Side-chain replacements in a nanobody modelled against a bacterial nucleotidyltransferase domain

The starting design was a 125-residue nanobody for which modelling found no reliable placement on its target, a bacterial nucleotidyltransferase domain-containing protein. All structures and effects on binding described here came from computation, and none was measured by experiment.

Target sequence: MAIEEAAIENEVRRVFLDRAEALRGHRILMFGSRVSGTAGPLSDFDIGVDGAEPLDLGLFYEIEEALEQLPTLHRLDWVDLNRASRKVAESARREGRVLYEA

Starting nanobody sequence: QVQLVESGGGSVQAGGSLRLSCAASGRTDEIALAAWFRQAPGKERENVAVIDLLDDDTYYAESVKGRFTISRDNAKNTVYLQMNSLKPEDTAVYYCAALDRDSYRSYGIYYLQYWGQGTQVTVSS

Predicted complex (target, then binder):
Amino acid sequence: MAIEEAAIENEVRRVFLDRAEALRGHRILMFGSRVSGTAGPLSDFDIGVDGAEPLDLGLFYEIEEALEQLPTLHRLDWVDLNRASRKVAESARREGRVLYEA
Amino acid sequence: QVQLVESGGGSVQAGGSLRLSCAASGRTDEIALAAWFRQAPGKERENVAVIDLLDDDTYYAESVKGRFTISRDNAKNTVYLQMNSLKPEDTAVYYCAALDRDSYRSYGIYYLQYWGQGTQVTVSS
């Protein structure tokens, strides 16, 4: 993992740590090219939330805003796996790496 | 594929009410989220309200909380925006938008797949 990539991951993890109580019962996954090993330096970060229920929409969009404000040039794609396509959700659940679990 | 058609726009005095409708046709059984946006002249399009069609959870922009209500009628494949206590600053073209559950997308509100043509709302003082 590149030093810059690890720094971005840490900033992302902090967004979720700041909201640990609200995220109880959910886990945050990183998936896509950064997990499969096909990412280039400019590749997006694919970040998903998973749990028994989708997140409350207010919380989901609050987190989207927080991620948008991180000091990075990379696009951070934020997805609720209970709202994603079946193919995306199954792939992320099977192959994703846990970034944070409340 | 999904097609969205808005209706119910018009002119109203400040303090009045309007109800917008968004009728969906096509493969509507797979729509997961629906939303209303608006665009005033010379401004960027902004989100007004969102509804999750699975569980009816909702989200409202701060500027409309307590005045606007998003709802749906599954039997009619229609989403509504009830707009009460209207103000001149609510004047805009209002757009209906939606996201299909089967499409891979970031679920950021600004990446919705389907968009209507818009309906004008004018609120005079």

Residues are numbered sequentially along each chain, not by an antibody numbering scheme. Every replacement was made in the nanobody, and each round was compared with the current lead, the best design up to that point.

1. Four replacements were made together: leucine 33 to phenylalanine in CDR1, threonine 58 to isoleucine in CDR2, and tyrosine 104 to arginine and tyrosine 107 to tryptophan in CDR3. The variant was inferior by the score. Neither it nor the starting design had a dependable placement, so no contact could explain the difference, and the starting design was kept.

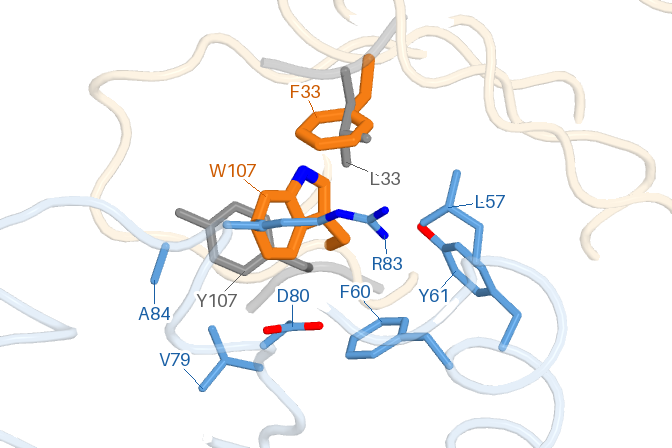
Tyrosine 107 to tryptophan and leucine 33 to phenylalanine near target Leu57, Tyr61 and Arg83, with old side chains gray, new ones orange and target residues blue. These views use one predicted model apiece and draw its polar contacts as dashes; the text follows the consensus of the predictions, so the two can differ.

2. Tyrosine 107 to threonine, made alone, improved predicted binding. The nanobody now had a defined position, with Thr107 resting lightly against target Leu76, Asp77, Trp78 and Val79, a stretch that is mostly beta strand. Threonine is small and suits an extended backbone, so it may have let CDR3 approach this strand more closely than an aromatic ring allowed. This variant became the current lead.

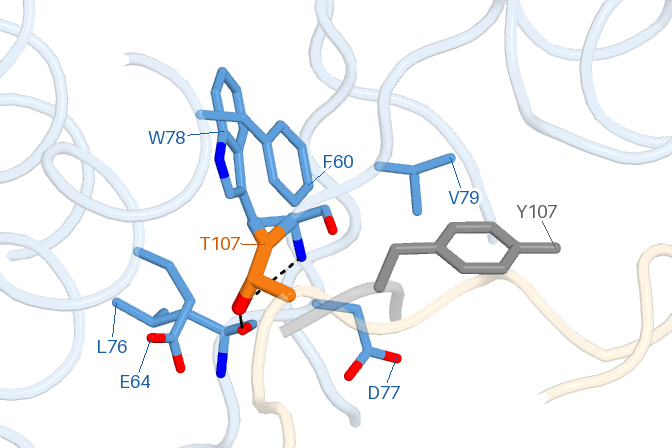
Tyrosine 107 to threonine beside target Leu76 to Val79, in an overlay of the two designs.

3. Glycine 108 to proline, in CDR3, underperformed in silico. Gly108 had made glancing contact with target Glu64, whereas the proline variant could not be placed reliably. Proline restricts the backbone and lacks an amide hydrogen, and either property could have disturbed a loop shape available to glycine.

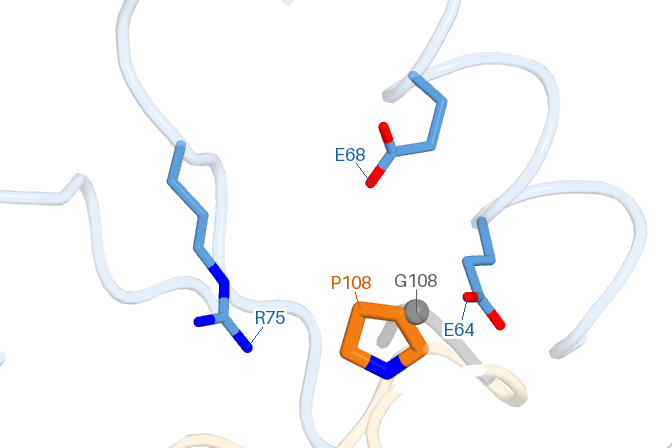
Glycine 108 to proline, with target Glu64, Glu68 and Arg75.

4. Serine 106 to phenylalanine and tyrosine 110 to phenylalanine, both in CDR3, together reduced predicted binding. Ser106 had lain lightly against target Asp77 and Val79, and Tyr110 against target Glu68. The variant had no settled position. Both replacements removed a hydroxyl near an acidic residue, and the first added considerable bulk, but their effects could not be separated.

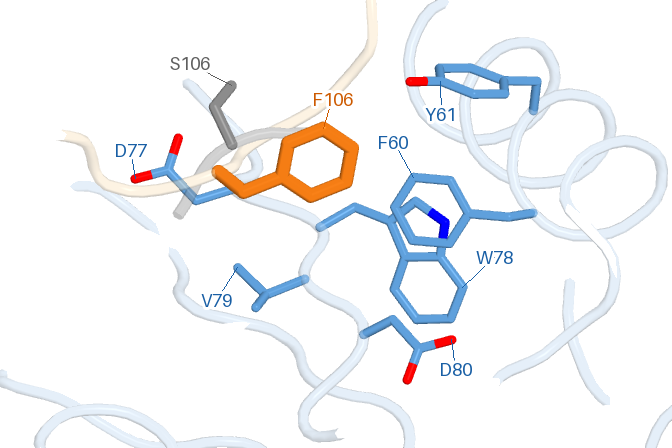
Serine 106 to phenylalanine near target Asp77 to Asp80, with the designs overlaid.

5. With valine 50 to phenylalanine, in CDR2, the design was far inferior by the score. Val50 had packed against Tyr61 on a target helix, and with the larger side chain the binding arrangement became uncertain. The likely reason was crowding: a space that suited valine had little room for a ring.

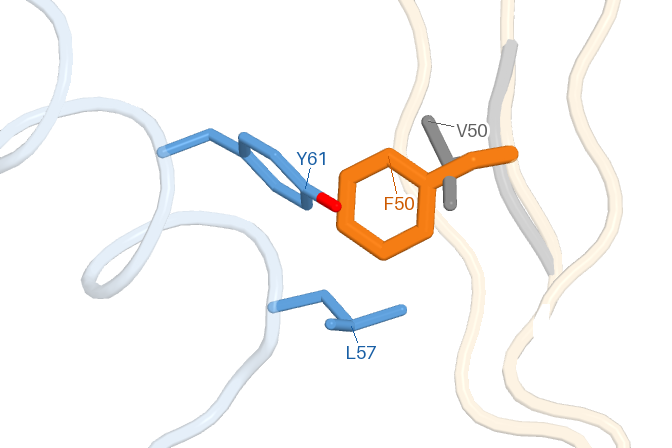
Valine 50 to phenylalanine beside target Leu57 and Tyr61, with the designs overlaid.

6. Tyrosine 59 to lysine in CDR2 was combined with arginine 101 to valine, arginine 105 to tyrosine and threonine 107 to isoleucine in CDR3. Predicted binding was greatly reduced. In the current lead, Tyr59 lay against target Leu57 and Tyr61, Arg101 formed a main-chain hydrogen bond with target Ser85, Arg105 leaned on target Val88, and Thr107 brushed the target strand. So much of the interface was altered that the loss of a defined placement could not be traced to one position.

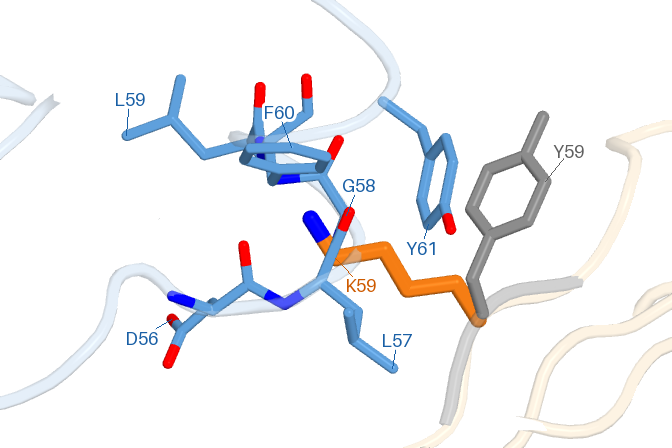
Tyrosine 59 to lysine near target Leu57, Gly58 and Tyr61, with the designs overlaid.

7. Leucine 33 to valine, in CDR1, underperformed the current lead in silico. Leu33 had only grazed target Tyr61, yet the valine variant could not be positioned with confidence. The shorter side chain may have given less support to the neighbouring loops, although so light a contact explained little.

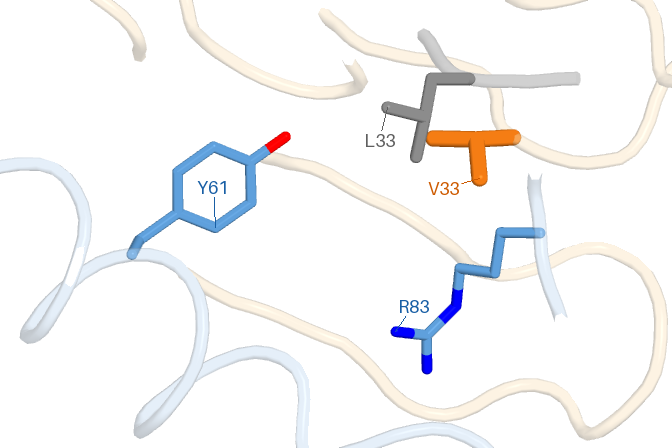
Leucine 33 to valine, with target Tyr61 and Arg83.

8. Arginine 105 to tyrosine, this time alone, reduced predicted binding. Arg105 had packed against target Val88, and the tyrosine variant had no reliable placement. A broad, rigid ring may have fitted poorly where the flexible arginine could adapt. The result did not show whether the positive charge itself mattered.

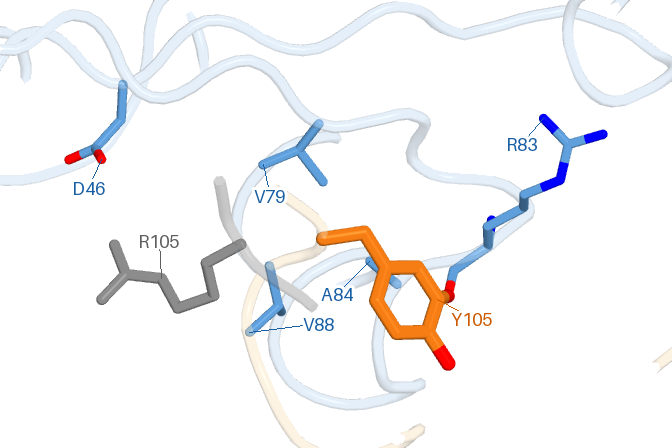
Arginine 105 to tyrosine among target Asp46, Val79 and Val88.

9. Tyrosine 59 to threonine, aspartate 102 to glutamate, tyrosine 104 to arginine and isoleucine 109 to valine gave a design far inferior by the score. Tyr59 and Ile109 had both packed against target Tyr61, Tyr104 had rested on target Arg83, and Asp102 had skimmed target Ser85. The variant found no dependable position. Shrinking two side chains around target Tyr61 and bringing a positive charge toward target Arg83 were both plausible causes, but neither was tested alone.

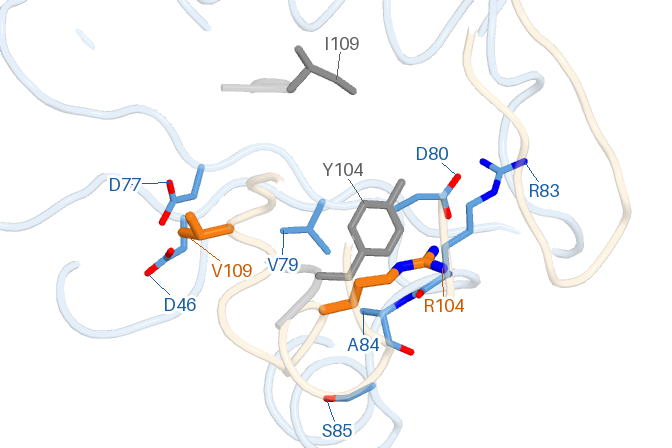
Isoleucine 109 to valine and tyrosine 104 to arginine in overlaid designs, with target residues including Asp80, Arg83 and Ser85.

10. Glutamate 30 to serine and alanine 32 to valine in CDR1 were combined with isoleucine 109 to leucine and tyrosine 110 to arginine in CDR3. The variant outperformed the current lead in silico. Where Tyr110 had only brushed target Glu68, Arg110 packed against it and formed a salt bridge, a natural pairing for this acidic helix face. Leu109 kept the packing on target Tyr61 and added a hydrogen bond from its backbone to target Glu64. Val32 lightly met target Arg83, while position 30 had no persistent contact before or after.

Elsewhere, nanobody Asp52 gained packing with target Leu57 and nanobody Arg101 with target Arg83, and nanobody Tyr59 exchanged target Leu57 for Gly58. The new CDR3 bonds offered the likeliest explanation, though no replacement was isolated. All four were carried forward.

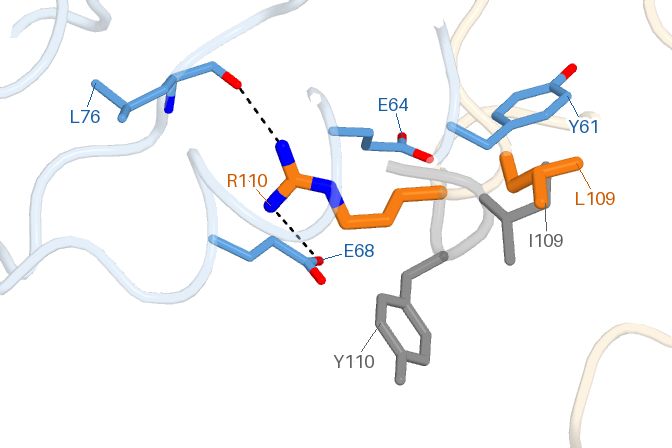
Tyrosine 110 to arginine and isoleucine 109 to leucine beside target Tyr61, Glu64 and Glu68.

11. Tyrosine 59 to phenylalanine with leucine 109 to histidine left predicted binding essentially unchanged. Phe59 still lay against target Tyr61 and reached Leu57 instead of Gly58, suggesting that the ring mattered more than the hydroxyl. His109 lost the packing on target Tyr61 and the hydrogen bond to Glu64, which it now only grazed. Nanobody Thr107 lost a hydrogen bond to the target Asp80 backbone and its packing on Arg83, and nanobody Arg110 came near the similarly charged target Arg75. New packing between nanobody Val50 and target Leu57 may have partly compensated. The current lead was retained.

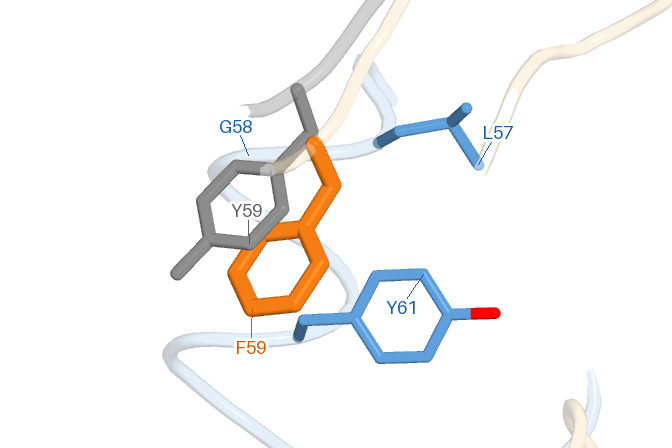
Tyrosine 59 to phenylalanine, with target Leu57, Gly58 and Tyr61.

12. After arginine 101 to tyrosine and leucine 109 to phenylalanine, the design underperformed by a wide margin in silico. Arg101 had lain along target Arg83 and Ala84, while Leu109 had engaged target Tyr61 and Glu64. The variant's placement was uncertain. Either new ring might have crowded its site, and the round could not distinguish between them.

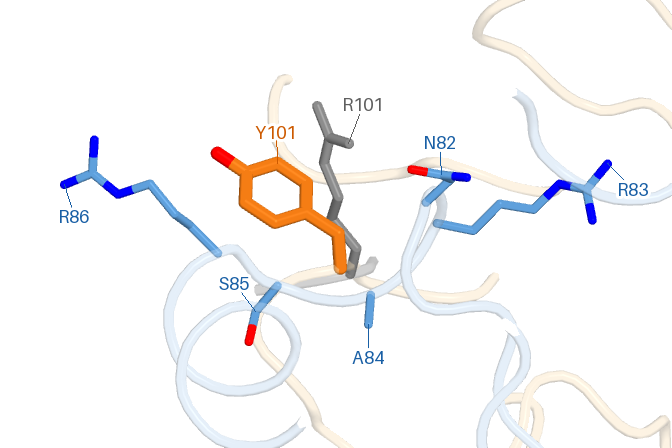
Arginine 101 to tyrosine beside the target segment from Asn82 to Arg86.

13. Isoleucine 51 to valine in CDR2 and arginine 105 to glutamate in CDR3 were together about level with the current lead by the score. Position 51 kept its slight contact with target Leu57. Arg105 had formed a salt bridge with target Asp46 in this lead, whereas Glu105 made no lasting contact. That the charge could be reversed at so little cost suggested that the bridge contributed little overall. Neither replacement was kept.

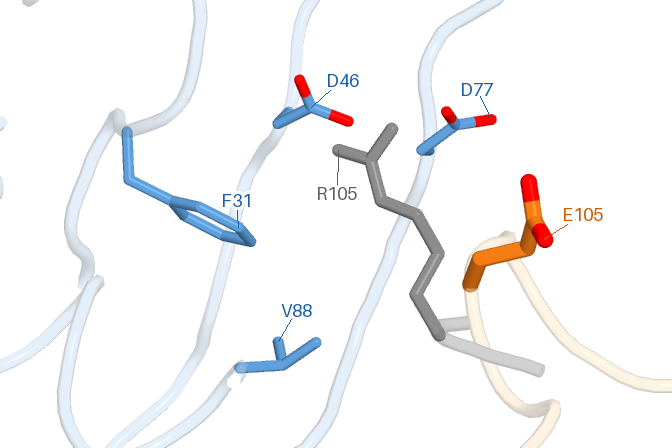
Arginine 105 to glutamate, with target Phe31, Asp46, Asp77 and Val88.

14. Leucine 33 to isoleucine made no clear difference to predicted binding. Both side chains lightly touched target Leu57, Tyr61 and Arg83. Nanobody Val50 gained packing with target Leu57, while nanobody Arg101 lost its packing with target Arg83. Isoleucine preserves the volume of leucine, which may explain why it was tolerated when the smaller valine, in an earlier lead, was not. The current lead stayed in place.

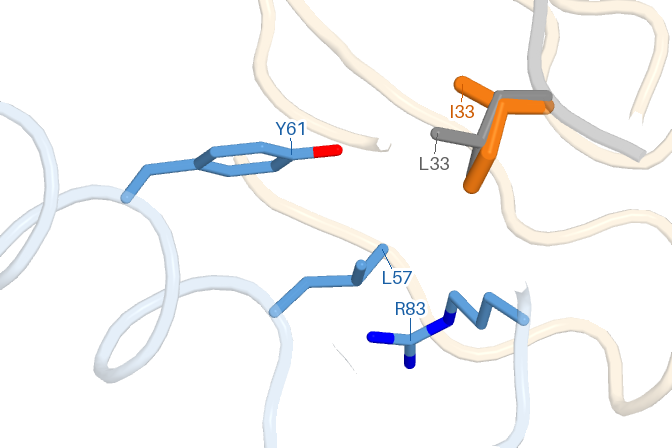
Leucine 33 to isoleucine near target Leu57, Tyr61 and Arg83.

15. Leucine 33 to isoleucine, now paired with arginine 105 to valine, greatly improved predicted binding. Ile33 kept the same light contacts. Val105 gave up the salt bridge with target Asp46 and packed against target Phe31 and Val88. Nanobody Thr107 gained a main-chain hydrogen bond with target Trp78, nanobody Tyr59 regained target Leu57, and the packing of nanobody Asp52 moved from target Leu57 to Arg83.

Because Ile33 alone had been neutral, the gain most likely came from Val105, although cooperation between the two remained possible. A compact hydrophobic side chain apparently fitted this nonpolar patch better than charged arginine or glutamate, or bulky tyrosine, and may have drawn CDR3 closer to the target strand. Both replacements entered the current lead.

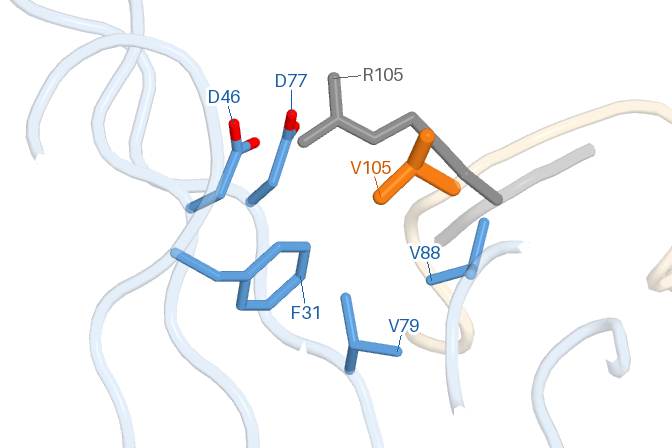
Arginine 105 to valine among target Phe31, Asp46, Val79 and Val88.

16. Aspartate 52 to methionine, aspartate 57 to glutamate, tyrosine 59 to asparagine and arginine 101 to isoleucine together reduced predicted binding sharply. Asp52 had formed a salt bridge with target Arg83, which methionine could not reproduce. Nanobody Asp57, despite lying near the like charge of target Asp56, had packed against target Leu57 and hydrogen-bonded to its backbone. Tyr59 had covered target Leu57, Gly58 and Tyr61, and Arg101 had rested on target Ala84 and Ser85. No reliable placement remained, and the individual costs were unresolved.

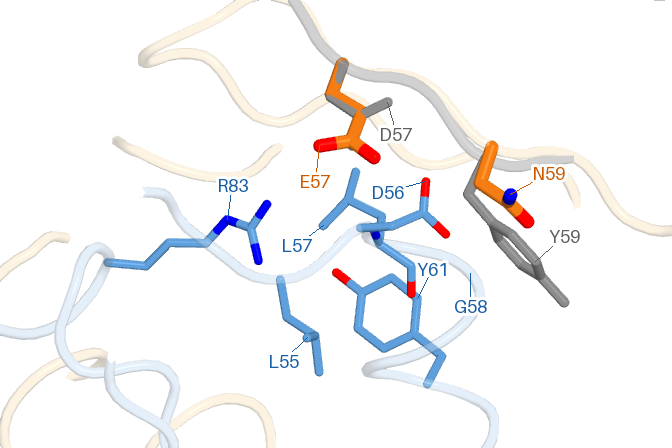
Tyrosine 59 to asparagine and aspartate 57 to glutamate near target Asp56, Leu57 and Tyr61, with the designs overlaid.

17. Tyrosine 59 to histidine, glycine 108 to arginine, leucine 109 to threonine and tyrosine 111 to phenylalanine produced a design far inferior by the score. The nanobody shifted on the target. His59 kept target Leu57 and Tyr61 but lost Gly58. Gly108 had sat lightly among target Phe60, Tyr61, Glu64 and Trp78, Leu109 had engaged target Tyr61 and Glu64, and Tyr111 had packed against target Arg75. None of their three replacements held a persistent contact.

Nanobody Arg101 left target Ala84 and Ser85, and Asp52 lost its packing on target Arg83. New bonds from nanobody Arg101 and Asp102 to target Arg86, and packing of Ile33 on target Arg83, evidently did not compensate. An arginine forced into the space occupied by glycine was one plausible cause among the four.

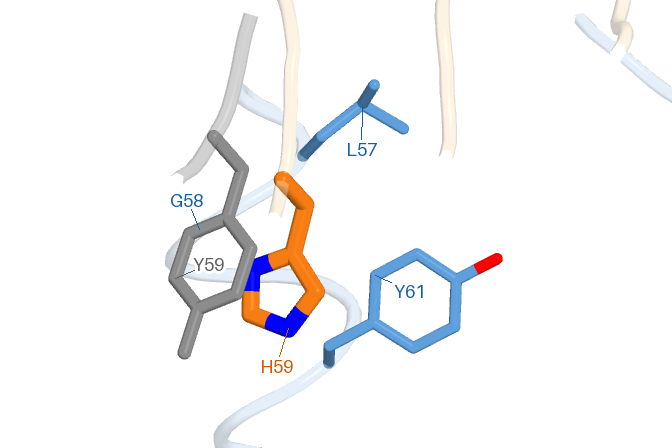
Tyrosine 59 to histidine, with target Leu57, Gly58 and Tyr61.

The best design overall was that of round 15, which was far superior to the start by the score and had a confidently modelled interface. It carried Ser30, Val32, Ile33, Val105, Thr107, Leu109 and Arg110 in place of the starting residues.

Final nanobody sequence: QVQLVESGGGSVQAGGSLRLSCAASGRTDSIVIAAWFRQAPGKERENVAVIDLLDDDTYYAESVKGRFTISRDNAKNTVYLQMNSLKPEDTAVYYCAALDRDSYVSTGLRYLQYWGQGTQVTVSS

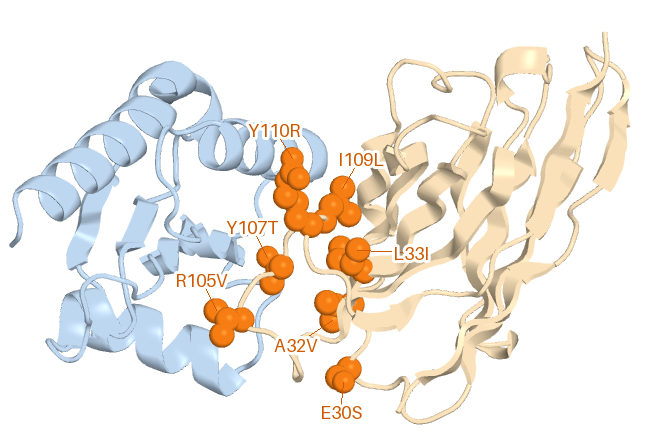
The whole final complex, with the target pale blue, the nanobody pale orange and the side chains that differ from the start as orange spheres.

The predictions favored a binder whose CDR3 ran closely along the target strand. That called for a compact hydrophobic residue such as valine at nanobody position 105, against target Phe31 and Val88, followed by small residues. Ser106 and Thr107 hydrogen-bonded to the backbone of target Trp78, Thr107 also bonded to that of Asp80, and Gly108 appeared to allow the close approach.

On the target helix, the models favored nonpolar packing around Leu57 and Tyr61, supplied by nanobody Val50, an aromatic ring at 59 and Leu109, although histidine at 109 was tolerated alongside Phe59. The acidic end of that face suited nanobody Arg110, which formed salt bridges with target Glu65 and Glu68 and, like Leu109, a backbone hydrogen bond to Glu64. Around these contacts, nanobody Asp52 paired with target Arg83, Asp57 bonded to the backbone of target Leu57, Arg101 lay on target Ala84 and Ser85, and Tyr111 rested on target Arg75.

The predictions argued against aromatic bulk at nanobody positions 50, 105 and 107, proline at 108 and shortening 33 to valine. Non-aromatic residues at 59 and replacements of Arg101 also fared poorly, though only ever in combination with other changes. A salt bridge to target Asp46 appeared dispensable, and the models preferred a close hydrophobic fit in its place.